# Side-chain edits in a nanobody designed against archaeal Rpo11

The surface covered by the starting nanobody spanned two helices, a neighbouring loop and the C-terminal tail of Rpo11, a subunit of the archaeal DNA-directed RNA polymerase. Nothing was tested at the bench: all structures and effects on binding were computed.

Target sequence: MHINVIEDETKSFIAEFEDTDRSVVELIREKLADNKDVEFSSIERDHPEAKSMRLVVKSSKNAKSIVLKAIDDLQDEIKEISSQIPKK

Starting nanobody: EVQLVESGGGVVQPGGSLRLSCAASGSTSNLSIRAWYRQAPGKQRELVALILPTGSTQSADSVKGRFTISRVNAKDTVYLQMNSLRPEDTALYYCYMLRFGSRSSAKYWGQGTLVTVSS

Here is the predicted structure of the unmutated complex.
């Protein structure tokens, strides 16, 4: 997952995801949509076949912090369960 | 709330095959990581295989090449295809799913389905 910050304002955050599956970005968007401090979250593309996706977030609190925590939480959960795989 | 129900366990001879199924019901949105664990008598529960939201899979070295985890998006169902079964695969197999959301329990377990591999 590679993320480019496009907009970083107190209540508005836009991040561009490169080399990231749509299902992962959609999970993040859905978690944000359930957050009471998030007023708006959507995924945008320049066109339907664009390889990158932009996550657009508007919030009543610090938008960057909310988005980055959602991303970190997902990555932490993937890392935690992957570490349980028995390797012998 | 999400409920998981496993099926497909049974008694099979060494070298045989079984297919386990796990059906999810209830509020199944935001289900992300899906996995199978197993617990043999007197042992700790261990992770057998997982499938990521991307469809990418990982499995324990002891089952690689023999077990395949898969899912069908439209049915909220995850499978474990178990081939070339060995006596050491005898265990209670549990379905596990992680809900990546902010409002409810994040981790769900099924009740388990028993697999016995014996002559």
């Amino acid at each position: 997952m590679h993320i480019n910050v496009i907009e970083d304002e107190t209540k508005s955050f836009i991040a561009e995801f490169e080399d990231t599956d749509r299902s992962v970005v959609e999970l993040i968007r859905e978690k944000l949509a359930d957050n009471k401090d998030v007023e708006f979250s959507s995924i945008e593309r320049d066109h339907p076949e664009a390889k990158s996706m932009r996550l657009v977030v508007k919030s009543s609190k610090n938008a960057k912090s909310i988005v980055l925590k959602a991303i970190d939480d997902l990555q932490d959960e993937i890392k935690e369960i992957s570490s349980q795989i028995p390797k012998k | 709330e999400v409920q998981l129900v496993e099926s497909g366990g049974g008694v099979v001879q060494p070298g045989g095959s079984l297919r386990l199924s796990c059906a999810a019901s209830g509020s199944t949105s935001n289900l992300s990581i899906r996995a199978w664990y197993r617990q043999a008598p007197g042992k700790q529960r261990e992770l057998v295989a997982l499938i990521l939201p991307t469809g990418s899979t990982q499995s324990a070295d002891s089952v690689k090449g023999r077990f395949t985890i898969s899912r069908v998006n439209a049915k909220d169902t995850v499978y474990l295809q178990m081939n070339s079964l060995r006596p050491e695969d005898t265990a209670l197999y549990y379905c596990y799913m992680l809900r990546f959301g902010s409002r409810s329990s994040a981790k769900y377990w099924g009740q388990g389905t028993l697999v016995t591999v014996s002559s």

Residues were numbered sequentially along each chain, without an antibody numbering scheme. All edits were in the binder, and each variant was made from and compared with the running best, initially the starting design.

## p.Tyr96Arg

Owing to p.Tyr96Arg, the modelled complex weakened greatly. Tyr96 in CDR3 had rested against target Ile81, whereas the arginine variant could not be placed reliably. Exchanging an aromatic ring for a charged group beside this hydrophobic residue was probably unfavourable.

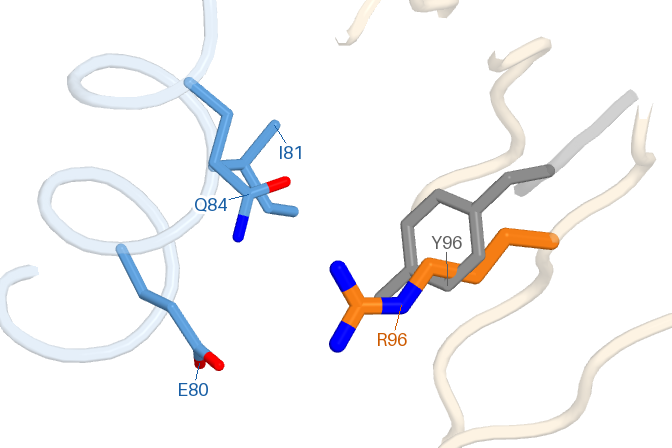
The p.Tyr96Arg edit beside target Glu80, Ile81 and Gln84, with the old side chain gray, the new one orange and target residues blue. Dashes in these pictures mark polar contacts in a single prediction; the discussion ignores those that don't recur across predictions.

## p.Gly101Glu/p.Ser102His

The pair p.Gly101Glu/p.Ser102His was expected to weaken binding severely. In CDR3, Gly101 had grazed target Lys31, and Ser102 had hydrogen-bonded to the backbone of target Asp34. The variant's position was uncertain, and neither edit could be singled out.

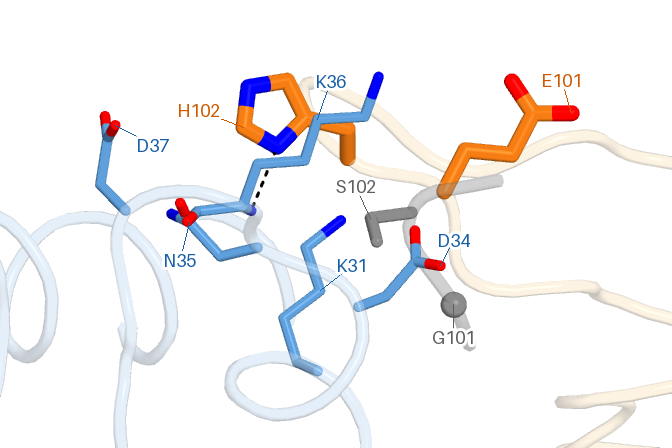
The p.Gly101Glu/p.Ser102His edits near target Lys31, Asp34 and Asn35.

## p.Ser59Asp/p.Ser102Glu

The predicted effect of p.Ser59Asp/p.Ser102Glu was much weaker binding. Ser59 in CDR2 had only brushed target Ile85, while Ser102 had lain against target Asp34. No dependable arrangement emerged. Glu102 may have been repelled by that aspartate, although Asp59 could also have contributed.

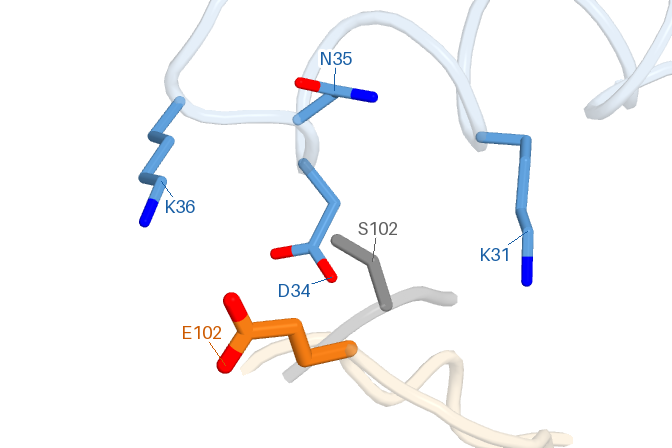
The p.Ser102Glu edit near target Lys31, Asp34, Asn35 and Lys36.

## p.Pro53Arg/p.Ser59Thr

With p.Pro53Arg/p.Ser59Thr, the binder was predicted to hold the target far more loosely. Pro53 in CDR2 had contacted target Leu27 and hydrogen-bonded through its backbone to target Ser23, whereas Ser59 had been marginal. The variant had no well-defined placement. Losing proline's rigidity and compact nonpolar ring was a plausible cause, but was not tested alone.

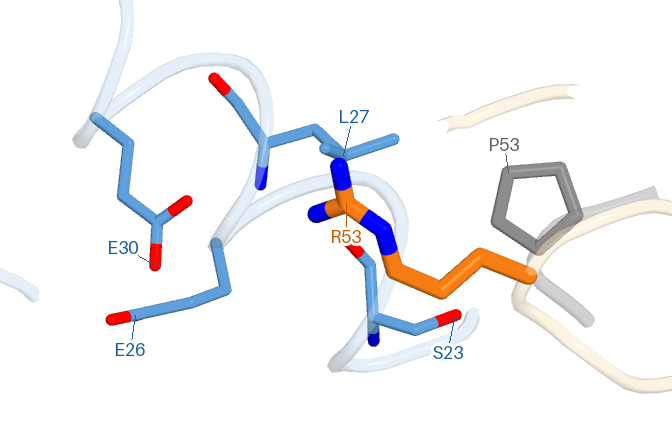
The p.Pro53Arg edit, overlaid on the earlier design's pose, near target Ser23, Glu26, Leu27 and Glu30.

## p.Phe100Leu

Predicted affinity for p.Phe100Leu showed a steep decline from the running best. Phe100 in CDR3 had bridged both target helices, touching Leu27 and Lys31 on one and Asp73, Leu74 and Glu77 on the other. The leucine variant could not be positioned with confidence, suggesting that this design relied on the ring's reach.

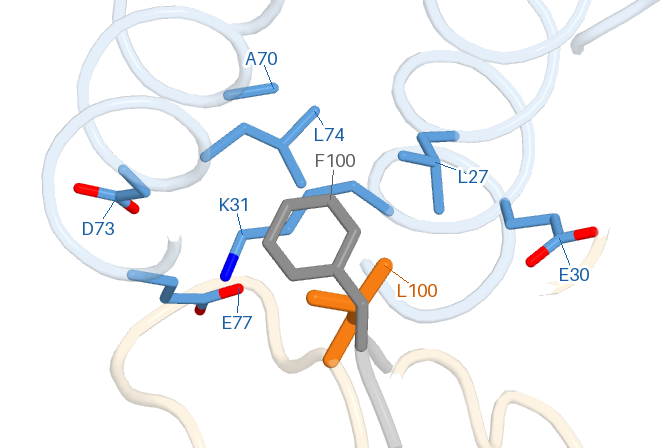
The p.Phe100Leu edit among target Leu27, Lys31, Asp73, Leu74 and Glu77.

## p.Leu31Val/p.Phe100Pro

Owing to p.Leu31Val/p.Phe100Pro, the computed complex became much weaker. Binder Leu31 in CDR1 had scarcely reached target Leu27, so the larger loss was presumably the bridge made by Phe100. Proline would also constrain the CDR3 backbone. With no reliable placement and both edits present, this remained an inference.

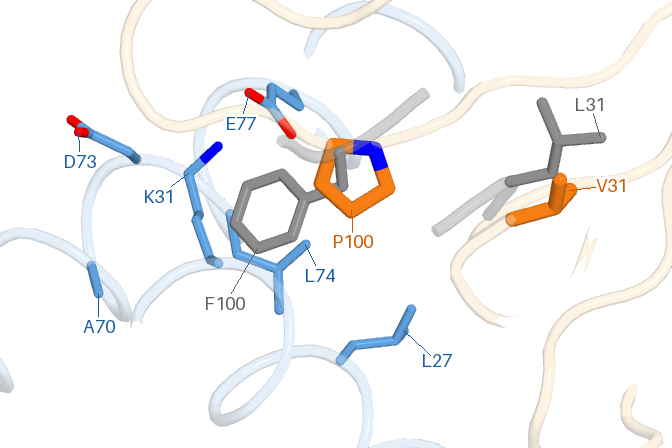
The p.Leu31Val/p.Phe100Pro edits near target Leu27, Lys31, Leu74 and Glu77.

## p.Ile33Val/p.Leu98Gly

The combination p.Ile33Val/p.Leu98Gly was expected to impair binding heavily. Ile33 in CDR1 had met target Ile78 and Ile81, and Leu98 in CDR3 had leaned on target Glu77. Both edits removed nonpolar bulk facing the same helix, which may explain why the variant found no convincing fit.

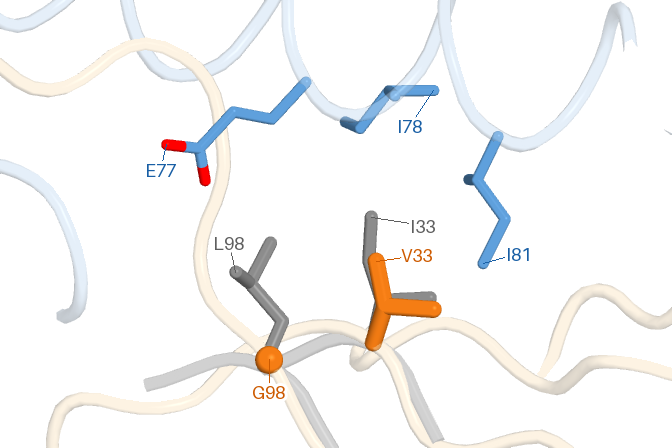
The p.Ile33Val/p.Leu98Gly edits, overlaid on the earlier design's pose, near target Glu77, Ile78 and Ile81.

## p.Leu50Ile/p.Ser102His

The predicted effect of p.Leu50Ile/p.Ser102His was weaker binding. Leu50 in CDR2 had covered target Ile81 and Ile85, and Ser102 had engaged target Asp34. The variant's placement was again doubtful. Isoleucine branches closer to the backbone and may have fitted less well, but His102 had now appeared in two unfavourable pairs.

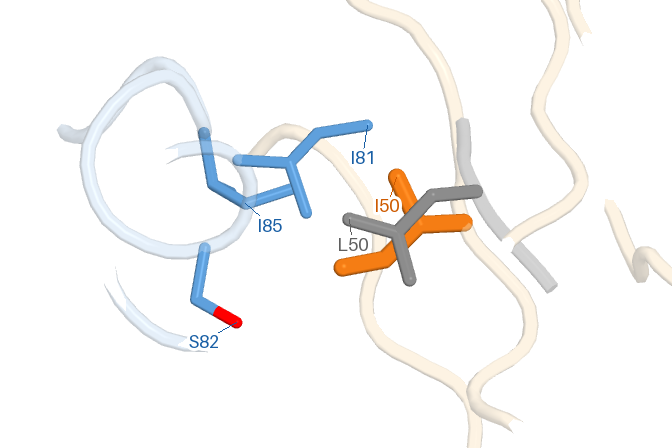
The p.Leu50Ile edit beside target Ile81, Ser82 and Ile85.

## p.Ile33Met/p.Gly101Asp

Carrying p.Ile33Met/p.Gly101Asp, the binder was modelled as binding far more loosely. The edits altered the side chain facing target Ile78 and Ile81 and replaced the flexible glycine near target Lys31. No trustworthy arrangement resulted, so the contacts could not identify the cause.

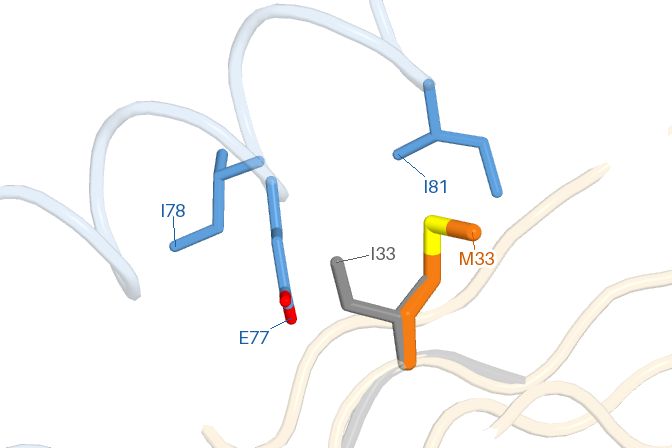
The p.Ile33Met edit, overlaid on the earlier design's pose, near target Glu77, Ile78 and Ile81.

## p.Thr54Tyr

Predicted affinity for p.Thr54Tyr showed an improvement over the running best. Thr54 in CDR2 had touched target Asp21. Tyr54 instead lay against target Arg22, Ser23 and Glu26, with its backbone hydrogen-bonded to Ser23. Its broad ring probably suited the aliphatic stems of the charged residues.

The binder also shifted. Its Ile33 reached target Leu27, Leu52 met target Ser23, and Tyr37 traded a hydrogen bond with target Gln84 for one with the target's Ile81 backbone. Binder Asn30 and Ser32 lost touch with target Glu30 and Leu27, respectively. The edit was carried forward.

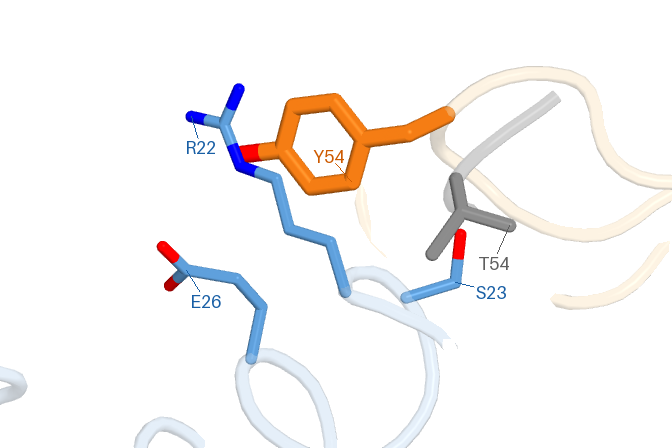
The p.Thr54Tyr edit beside target Arg22, Ser23 and Glu26, with the old binder overlaid on the new pose.

## p.Phe100Ile/p.Ser102Tyr

Owing to p.Phe100Ile/p.Ser102Tyr, the modelled complex strengthened. Ile100 kept target Leu27 and Lys31 and added Glu30, but gave up Asp73, Leu74 and Glu77. Tyr102 retained serine's backbone hydrogen bond to target Asp34 and spread across Lys31, Asp34, Asn35, Ile66, Lys69 and Ala70, also hydrogen-bonding to the Ile66 backbone.

Elsewhere, binder Ser32 and Ser105 gained hydrogen bonds to target Glu30 and Lys31, respectively, while binder Lys107 lost a salt bridge to target Glu77. Tyr102 may have taken over the bridging of the helices, making a smaller residue at 100 tolerable, although neither edit was isolated. Both were kept.

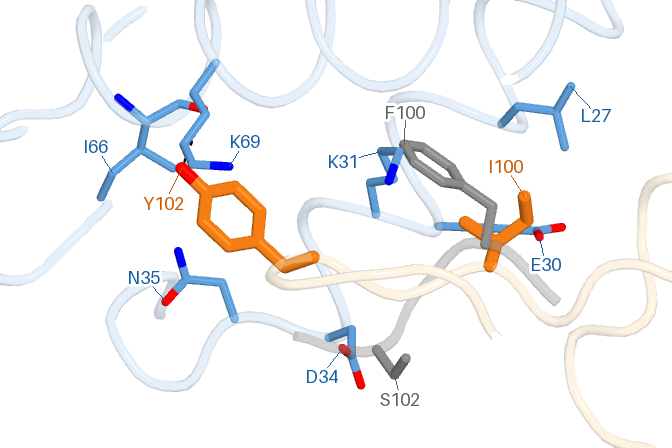
The p.Phe100Ile/p.Ser102Tyr edits near target Leu27, Lys31, Asp34, Ile66 and Lys69, with the old binder overlaid on the new pose.

## p.Ser56Thr/p.Gln58Asp

The pair p.Ser56Thr/p.Gln58Asp was expected to improve binding. In CDR2, Thr56 preserved serine's hydrogen bond to target Asp21 and added close contact with it. Gln58 had by now only skimmed target Ser82, whereas Asp58 met target Ile85 and formed a salt bridge with Lys87. Binder Leu50 regained target Ile81 and Ile85, and Tyr37 recovered its hydrogen bond to target Gln84. Charge pairing with the basic tail plausibly helped, though the credit could not be divided. Both edits joined the running best.

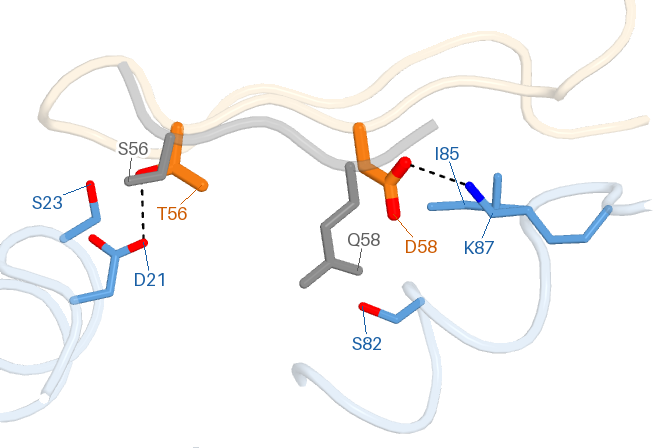
The p.Ser56Thr/p.Gln58Asp edits near target Asp21, Ser82, Ile85 and Lys87.

## p.Arg99Ser

The predicted effect of p.Arg99Ser was that binding became neither appreciably stronger nor weaker. Neither side chain at this CDR3 position made lasting contact with the target, which probably explained the tolerance. Contacts shifted elsewhere, with binder Leu31 meeting target Glu30 as binder Ser32 lost its hydrogen bond there. Arg99 was retained.

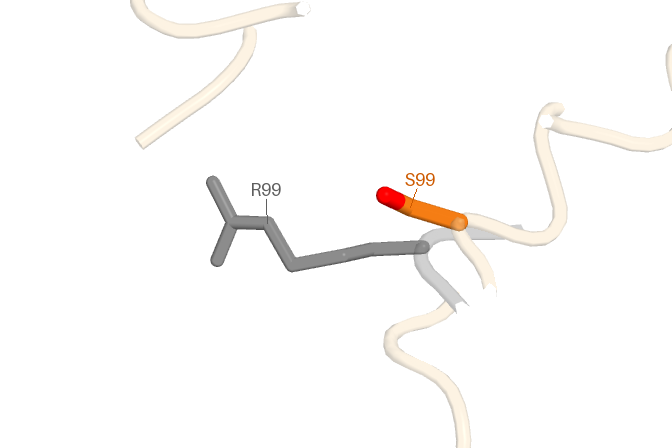
The p.Arg99Ser edit, with no target residue close enough to be drawn.

## p.Leu50Trp/p.Asp58Gly

With p.Leu50Trp/p.Asp58Gly, the binder was predicted to grip the target much more loosely. Trp50 kept target Ile81 and Ile85 and added a hydrogen bond to Gln84, but Gly58 lost both Ile85 and the Lys87 salt bridge. Binder Glu46 and Ala60 also left target Pro86, and Ser59 lost its backbone hydrogen bond to target Lys87. The modelled hold on the tail appeared to loosen, whether from the missing carboxylate, the bulky indole or both.

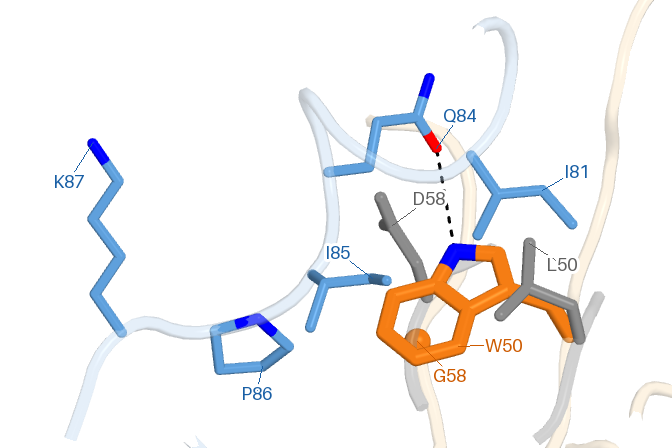
The p.Leu50Trp/p.Asp58Gly edits near target Ile81, Gln84, Ile85, Pro86 and Lys87.

## p.Tyr54Met

Predicted affinity for p.Tyr54Met fell far below that of the running best. Met54 touched target Arg22 and Ser23 and kept the backbone hydrogen bond, but lost Glu26. Binder Pro53 also left target Ser23 and Glu26, and Ile33 moved from target Leu27 to Ile81. A new salt bridge between binder Asp61 and target Lys87 evidently did not compensate. Together with the threonine result, this suggested that tyrosine's flat, rigid ring helped seat CDR2.

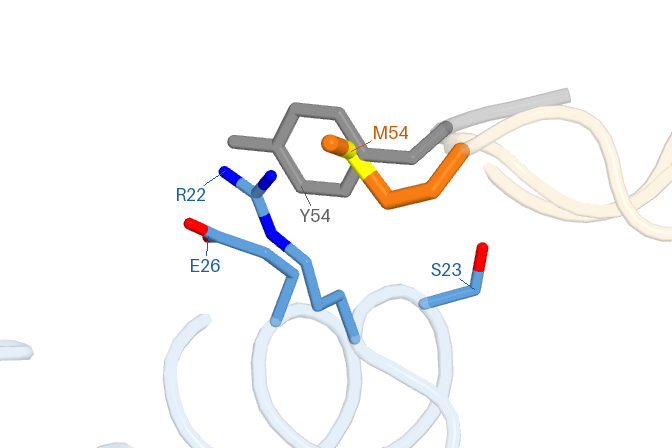
The p.Tyr54Met edit beside target Arg22, Ser23 and Glu26.

## p.Gly55His/p.Ser105Thr

Owing to p.Gly55His/p.Ser105Thr, the computed complex weakened. Gly55 in CDR2 had lightly touched target Ser23, and His55 made no stable contact. In CDR3, Thr105 rested on target Glu77 without the hydrogen bond that serine had made to it. Binder Pro53 and Tyr54 lost their interactions with target Ser23, and Thr56 its snug contact with target Asp21. Replacing glycine may have distorted CDR2, but the edits were not separated.

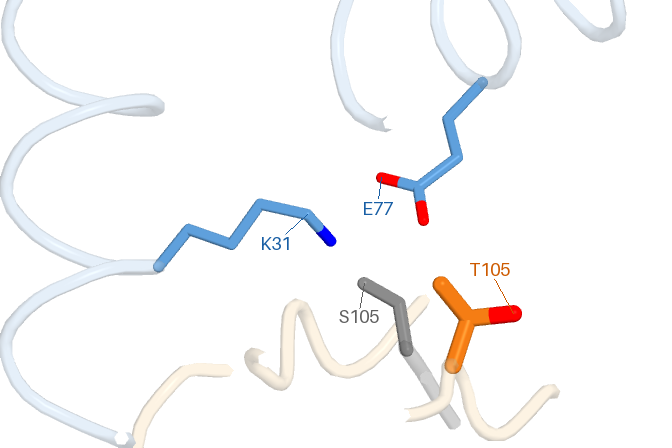
The p.Ser105Thr edit near target Lys31 and Glu77.

## The overall best design

The best design carried p.Thr54Tyr/p.Ser56Thr/p.Gln58Asp/p.Phe100Ile/p.Ser102Tyr. It was predicted to bind far better than the starting nanobody, with a confidently modelled interface.

Final nanobody: EVQLVESGGGVVQPGGSLRLSCAASGSTSNLSIRAWYRQAPGKQRELVALILPYGTTDSADSVKGRFTISRVNAKDTVYLQMNSLRPEDTALYYCYMLRIGYRSSAKYWGQGTLVTVSS

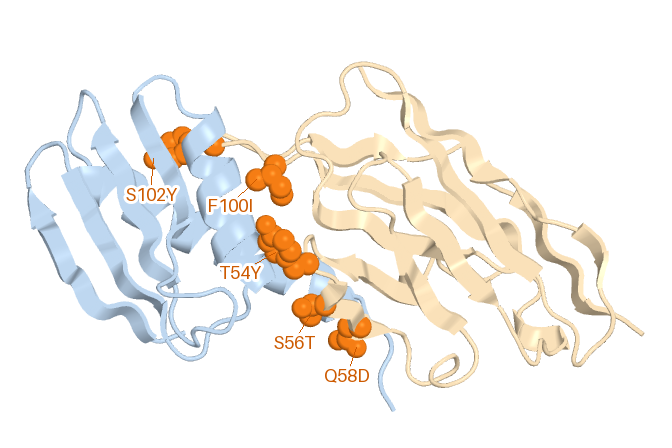
The whole final complex, with the target pale blue, the binder pale orange and the side chains that differ from the start as orange spheres.

## What this target wanted from a binder

In CDR2, the predictions favoured tyrosine at 54 against target Arg22 and Glu26, flanked by the original Pro53 and Gly55. They also favoured Thr56, a hydrogen-bonding partner for target Asp21, together with Asp58, an acid facing target Lys87. In CDR3, they favoured nonpolar Ile100 over target Leu27 paired with aromatic Tyr102, which reached from target Lys31 to Ile66.

Binder Leu47, Leu50 and Tyr96 provided hydrophobic cover for the patch formed by target Ile81 and Ile85, while binder Ser59, Ala60 and Asp61 held the tail, partly through backbone hydrogen bonds. Position 99 tolerated serine.

The changes that the predictions most clearly disfavoured were arginine at 96, methionine at 54 and, in the starting design, leucine at 100. On evidence from paired edits only, they also disfavoured acids at 101 or 102, histidine at 102, replacing Ile33, Leu50, Pro53 or Gly55, and reducing position 58 or 98 to glycine.